# Substitutions in a nanobody against a Vibrio Hpt domain-containing protein

Target, an Hpt domain-containing protein from Vibrio: MTRFLKLITIYLFLINNKRCSTYMNSDSSLHTQWLTHFPADMQHHMAKVYLETMTEDLEALKEHLHEPKHLLQTVHKIKGGLAQIGLERIHQSALLTEQLGRSDSPLYQTALEKLITDLELSVNDVHHWVAQHT

Starting nanobody, numbered sequentially along the chain: DVQLQASGGGSVQAGGSLRLSCVASQNLSDFYALGWYRQVPGSQRERVALIVAGSIKYAGSVEGRFTISRDNAKNSIYLQMNNLKPEDSAVYYCRARNRYGYWGQGTQVTVSS

All structures and binding outcomes here are computed predictions, not measurements.

## R97S

Q: Would R97S, in CDR3, make the binder better?

A: Probably not; predicted binding looks worse. R97 forms a salt bridge with the target's E120, although it also lies near the like-charged K62. Serine is too short and lacks the charge to keep that bridge, which may explain the loss. The variant cannot be placed reliably, and the starting design remains the incumbent.

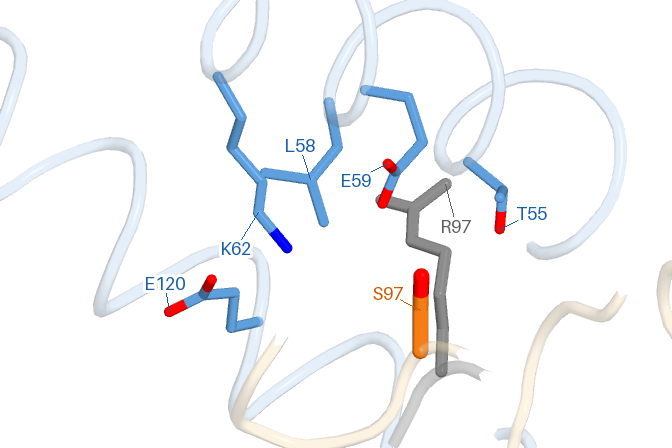
R97S near target T55, L58, E59, K62 and E120, with the old side chain in gray, the new one in orange and target residues in blue. In every panel, a dashed line is a polar contact in that particular model; the description keeps to bonds found in a majority of the models.

## Y32R

Q: Does the Y32R variant, altered in CDR1, bind more tightly than the incumbent?

A: No, it is predicted to bind far less tightly. Y32 rests against target T55, V123 and H127 and hydrogen-bonds to E120. Arginine could in principle pair with that glutamate, but it probably cannot replace the ring's broad packing surface. Its actual position is uncertain.

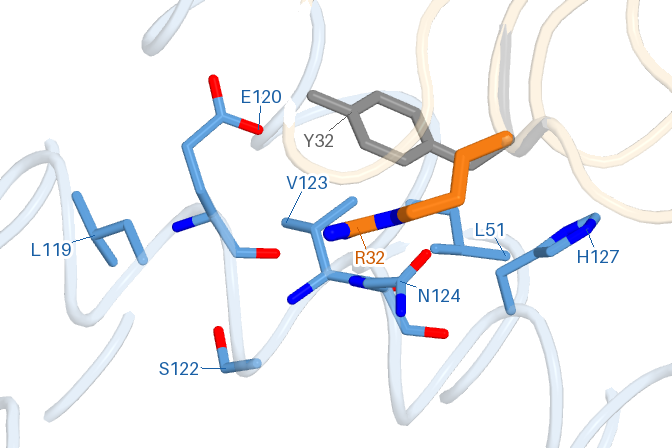
Y32R laid onto the earlier design's pose, with target L51, E120, V123, N124 and H127 among the residues drawn.

## V52T

Q: Does V52T, in CDR2, improve complementarity with the target?

A: No, modelled binding worsens. V52 nestles against target L51, E52 and T55. Threonine has nearly the same shape but trades a methyl for a hydroxyl, which is costly to bury without a partner. That is a plausible cause, though no dependable pose emerges to confirm it.

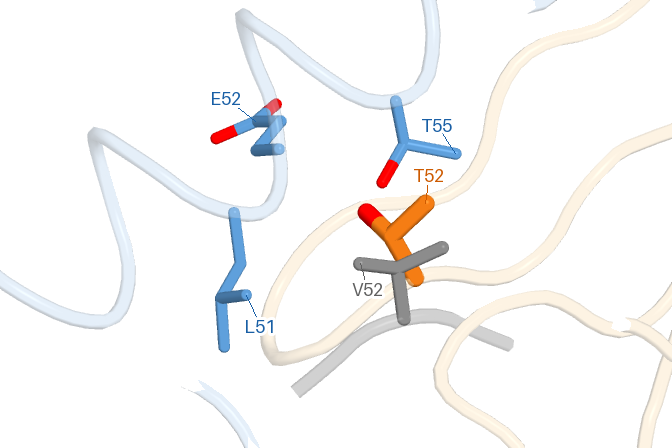
V52T beside target L51, E52 and T55.

## Y32V

Q: Is the Y32V variant worth pursuing for binding?

A: No, its predicted binding is far worse, and its placement is unclear. Valine is hydrophobic, but it lacks tyrosine's reach across target T55, V123 and H127 and has no hydroxyl for E120. Together with Y32R, this suggests that neither length nor nonpolar character alone is enough here.

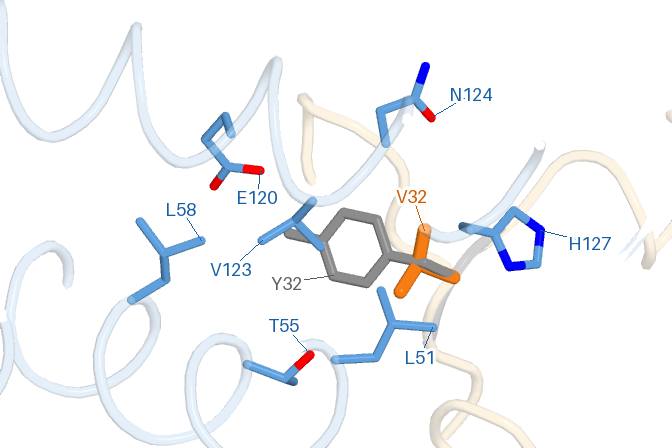
Y32V laid onto the earlier design's pose, with target T55, E120, V123 and H127 among the residues drawn.

## S29L

Q: How would binding shift if the binder took on S29L in CDR1?

A: It would probably stay about the same. Serine and leucine both hydrogen-bond to target H127 through the backbone, so the contact survives the swap. The larger hydrophobic side chain finds no new partner, and the incumbent keeps its place.

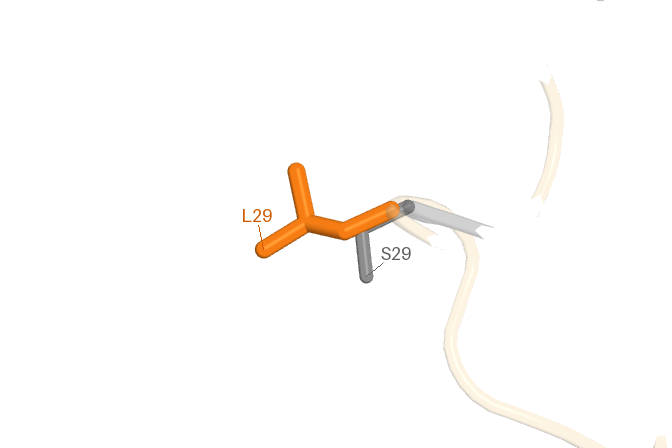
S29L, with no target residue close enough to be drawn.

## A53E

Q: Could A53E, in CDR2, cost the binder some of its grip?

A: Yes, the predicted grip loosens greatly. A53 fits against target K48 and L51. A glutamate might seem a good partner for the lysine, but the variant settles into no trustworthy pose. A spot that suits a methyl group may be too tight or too nonpolar for a carboxylate.

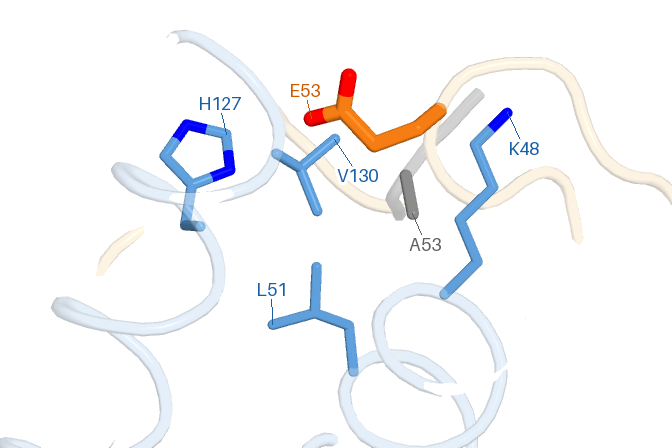
A53E near target K48, L51, H127 and V130.

## L50F

Q: Would L50F, in CDR2, make the binder better?

A: Probably not; the prediction looks worse. L50 only grazes target T55 and E56. A larger ring could fill space there, but it could also crowd the target or neighboring binder side chains. With the variant's pose unresolved, crowding is only a guess.

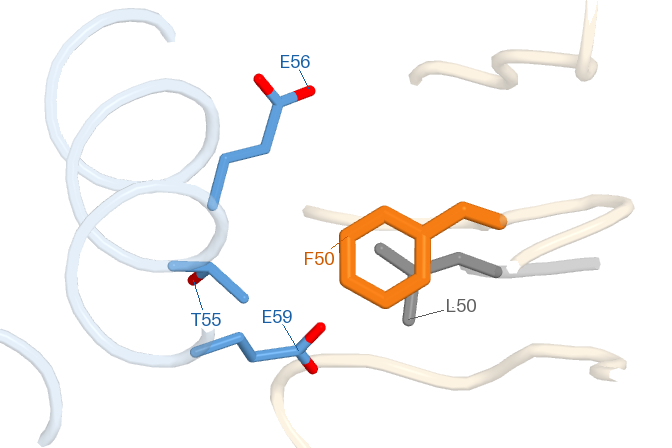
L50F beside target T55, E56 and E59.

## R99L

Q: Does the R99L variant, altered in CDR3, bind more tightly than the incumbent?

A: Yes, more tightly, according to the prediction. R99 leans on target L121 without forming a salt bridge. Leucine keeps that contact and adds packing against N124, suggesting that this patch prefers a compact nonpolar side chain to a long charged one. R99L is carried forward as the new incumbent.

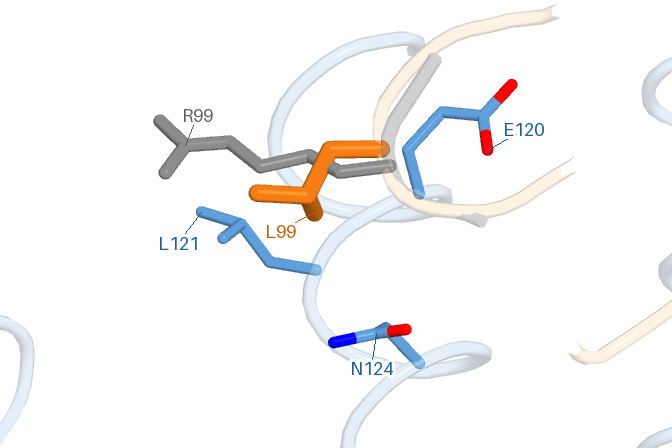
R99L beside target E120, L121 and N124.

## R97L

Q: Does R97L improve complementarity with the target?

A: No, computed binding worsens sharply. In the incumbent, R97 forms salt bridges with both E59 and E120 of the target. Leucine loses both and merely brushes E59, while the binder's L99 loses its packing against N124. The bridges appear to be worth more than relief from the nearby positive charge of target K62.

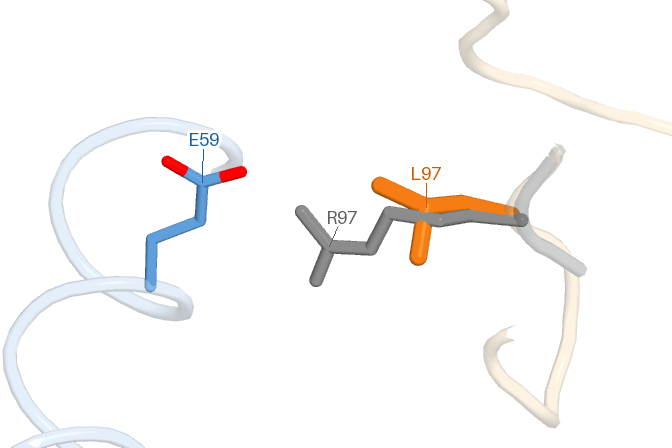
R97L near target E59, with the old binder laid onto the new pose.

## D30R

Q: Is the D30R variant, altered in CDR1, worth pursuing for binding?

A: No, it is expected to bind far worse. D30 makes only glancing contact with target N124, H127 and H128, and the variant has no reliable pose, so the contacts do not explain so large a loss. The added bulk or reversed charge might disturb the loop that carries the binder's Y32.

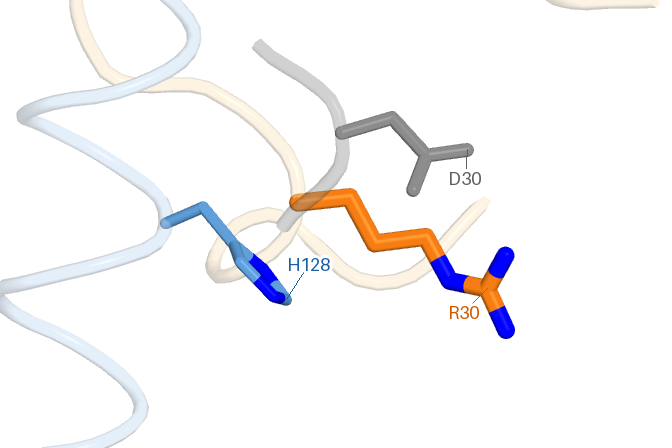
D30R near target H128.

## V52T with L99 in place

Q: How would binding shift if the incumbent, now carrying L99, took on V52T?

A: It would likely weaken a great deal. V52 still sits against target L51, E52 and T55, and the threonine variant again cannot be positioned with confidence. A loss in both backgrounds supports the idea that this site needs a fully nonpolar side chain.

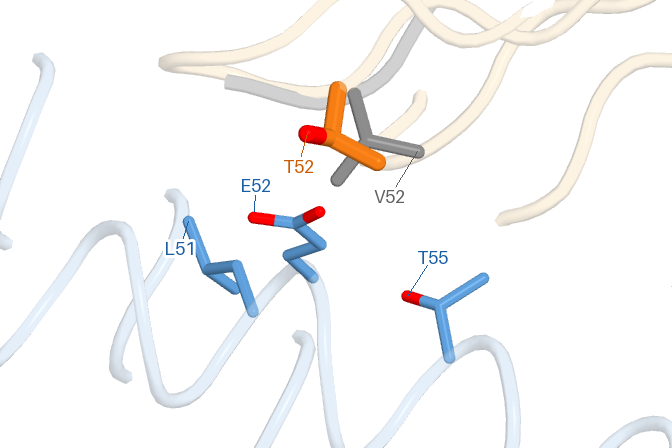
V52T with target L51, E52 and T55.

## Y32P

Q: Could Y32P cost the binder some of its grip?

A: Yes, the modelled grip loosens severely, leaving the pose in doubt. Proline offers neither the aromatic surface that meets target T55, V123 and H127 nor the hydroxyl that reaches E120, and it may also distort CDR1. Arginine, valine and proline all fare badly, so the loss of tyrosine itself is the likely common cause.

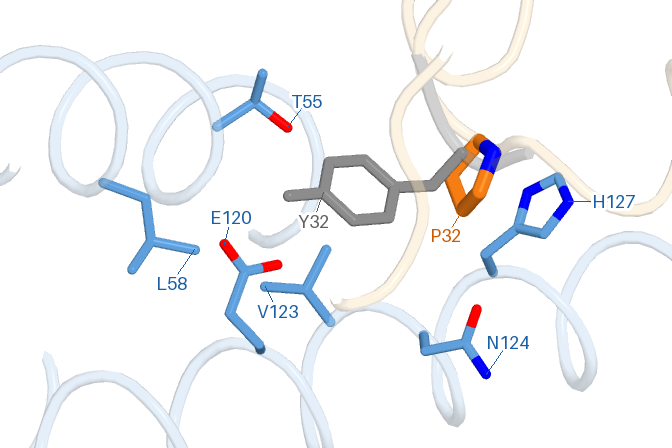
Y32P laid onto the earlier design's pose, with target T55, E120, V123 and H127 among the residues drawn.

## A33D

Q: Would A33D, in CDR1, make the binder better?

A: Probably not; predicted binding looks far worse. A33 lies just within reach of target T55. Aspartate would bring a negative charge toward a helix that already carries E52, E56 and E59, perhaps with little room for water. Repulsion or burial could be responsible, but the pose is too uncertain to tell.

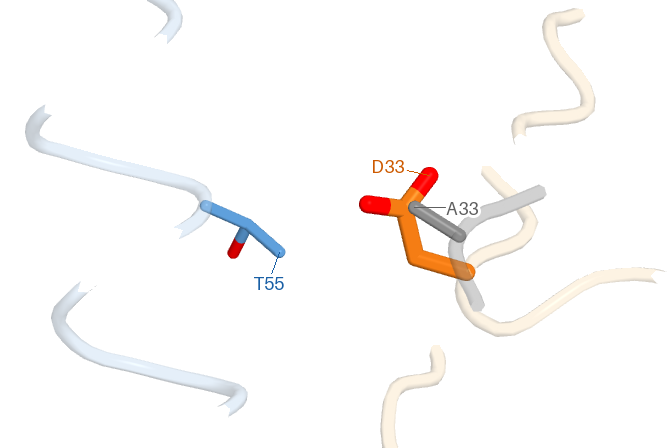
A33D near target T55.

## R97K

Q: Does the R97K variant bind more tightly than the incumbent?

A: No, the prediction is less tightly. Lysine keeps the positive charge but holds no lasting contact with the target, so the bridges to E59 and E120 disappear. The binder's framework residue Y37 also stops packing against E59. Given the serine and leucine results, the site seems to need arginine's reach and forked guanidinium group, beyond charge alone.

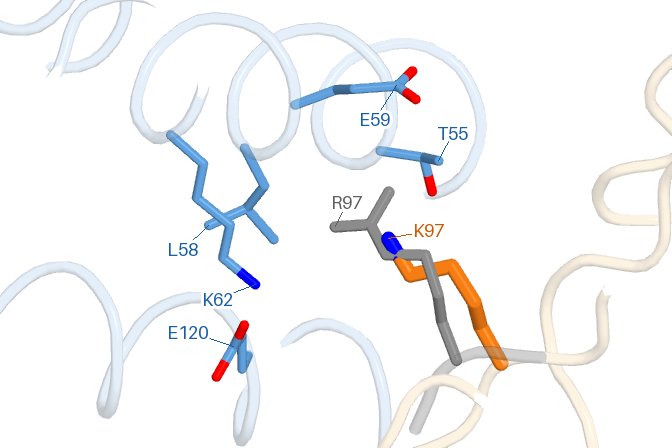
R97K near target T55, L58, E59, K62 and E120.

## S29N

Q: Does S29N improve complementarity with the target?

A: Yes, in the sense that predicted binding improves. N29 makes the same backbone hydrogen bond to target H127 as serine and leucine do, so the contacts do not account for the gain. Asparagine may favor a helpful loop shape. S29N joins R99L in the incumbent.

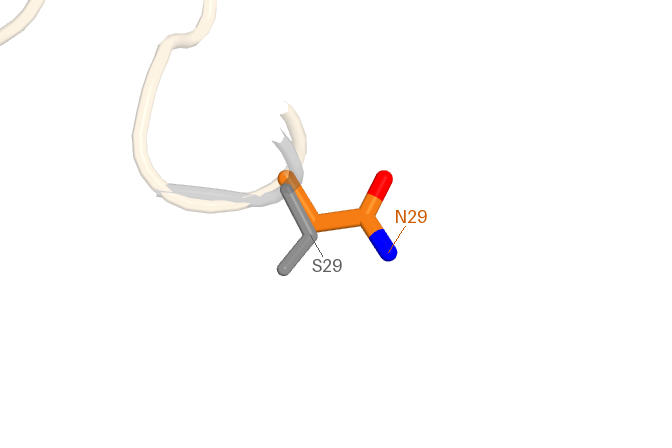
S29N, with no target residue near enough to be drawn.

## I56A

Q: Is the I56A variant, altered in CDR2, worth pursuing for binding?

A: Yes, it is predicted to bind better. Neither isoleucine nor alanine keeps a stable contact with the target, and the neighboring binder residue S55 actually loses its hydrogen bond to target E52. The benefit is unexplained by contacts, though a smaller side chain might let CDR2 settle differently. The incumbent now carries S29N/I56A/R99L.

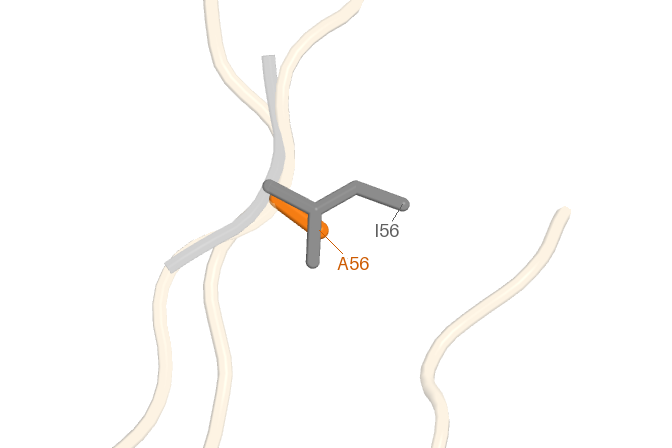
I56A, with no target residue within drawing range.

## L99E

Q: How would binding shift if the binder took on L99E?

A: It would likely weaken markedly. Glutamate gains a hydrogen bond to target N124 but gives up leucine's packing against L121 and N124. The binder's R95 also comes close to the like-charged target K62. As with arginine at position 99, a charged group seems to suit this patch less well than leucine, and the incumbent stands.

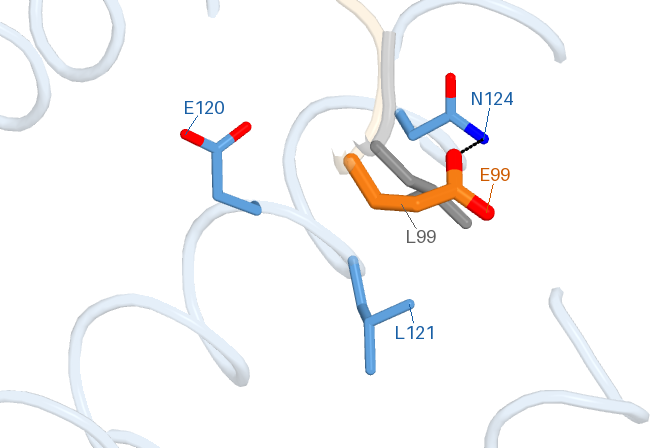
L99E beside target E120, L121 and N124.

## The best design

The best design overall is S29N/I56A/R99L. It is predicted to bind far better than the starting nanobody, with moderate confidence in the modelled interface.

Final sequence: DVQLQASGGGSVQAGGSLRLSCVASQNLNDFYALGWYRQVPGSQRERVALIVAGSAKYAGSVEGRFTISRDNAKNSIYLQMNNLKPEDSAVYYCRARNLYGYWGQGTQVTVSS

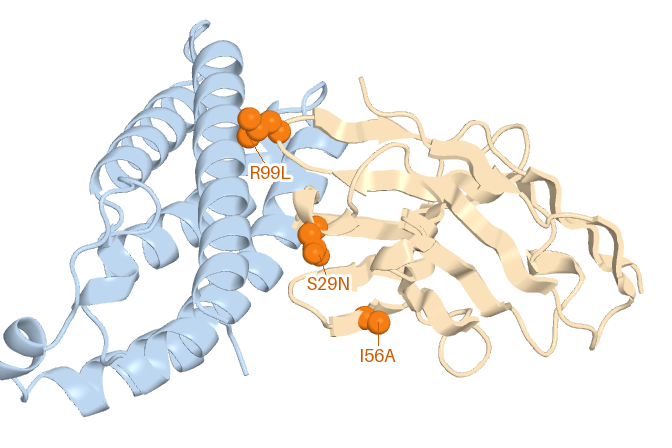
The whole final complex, with the target in pale blue, the binder in pale orange and the side chains that differ from the start as orange spheres.

## What this target wants from a binder

The predictions favor a binder that combines close packing on the target's helices with positive charges facing its glutamates. Tyrosine is preferred at binder position 32, where it covers target T55, E120, V123 and H127 and hydrogen-bonds to E120. Small nonpolar side chains suit positions 52 and 53, around target L51, and leucine suits position 99, against target L121 and N124.

Arginine is favored at 97 for its salt bridge to target E120, despite the nearby K62. The binder's R47 pairs with target E56 and E59, K57 pairs with E56, and Y37 hydrogen-bonds to E59, though none of these is tested by substitution. The backbone of binder residues 29 and 31 holds target H127. Asparagine at 29 and alanine at 56 are favored for reasons the contacts do not reveal.

The predictions argue against replacing Y32 or R97, even with lysine at 97, and against a hydroxyl at 52, acidic side chains at 33, 53 or 99, phenylalanine at 50 and arginine at 30. Light contact is no guarantee that a position is free to change, since the substitutions at 30, 33 and 50 all weaken predicted binding.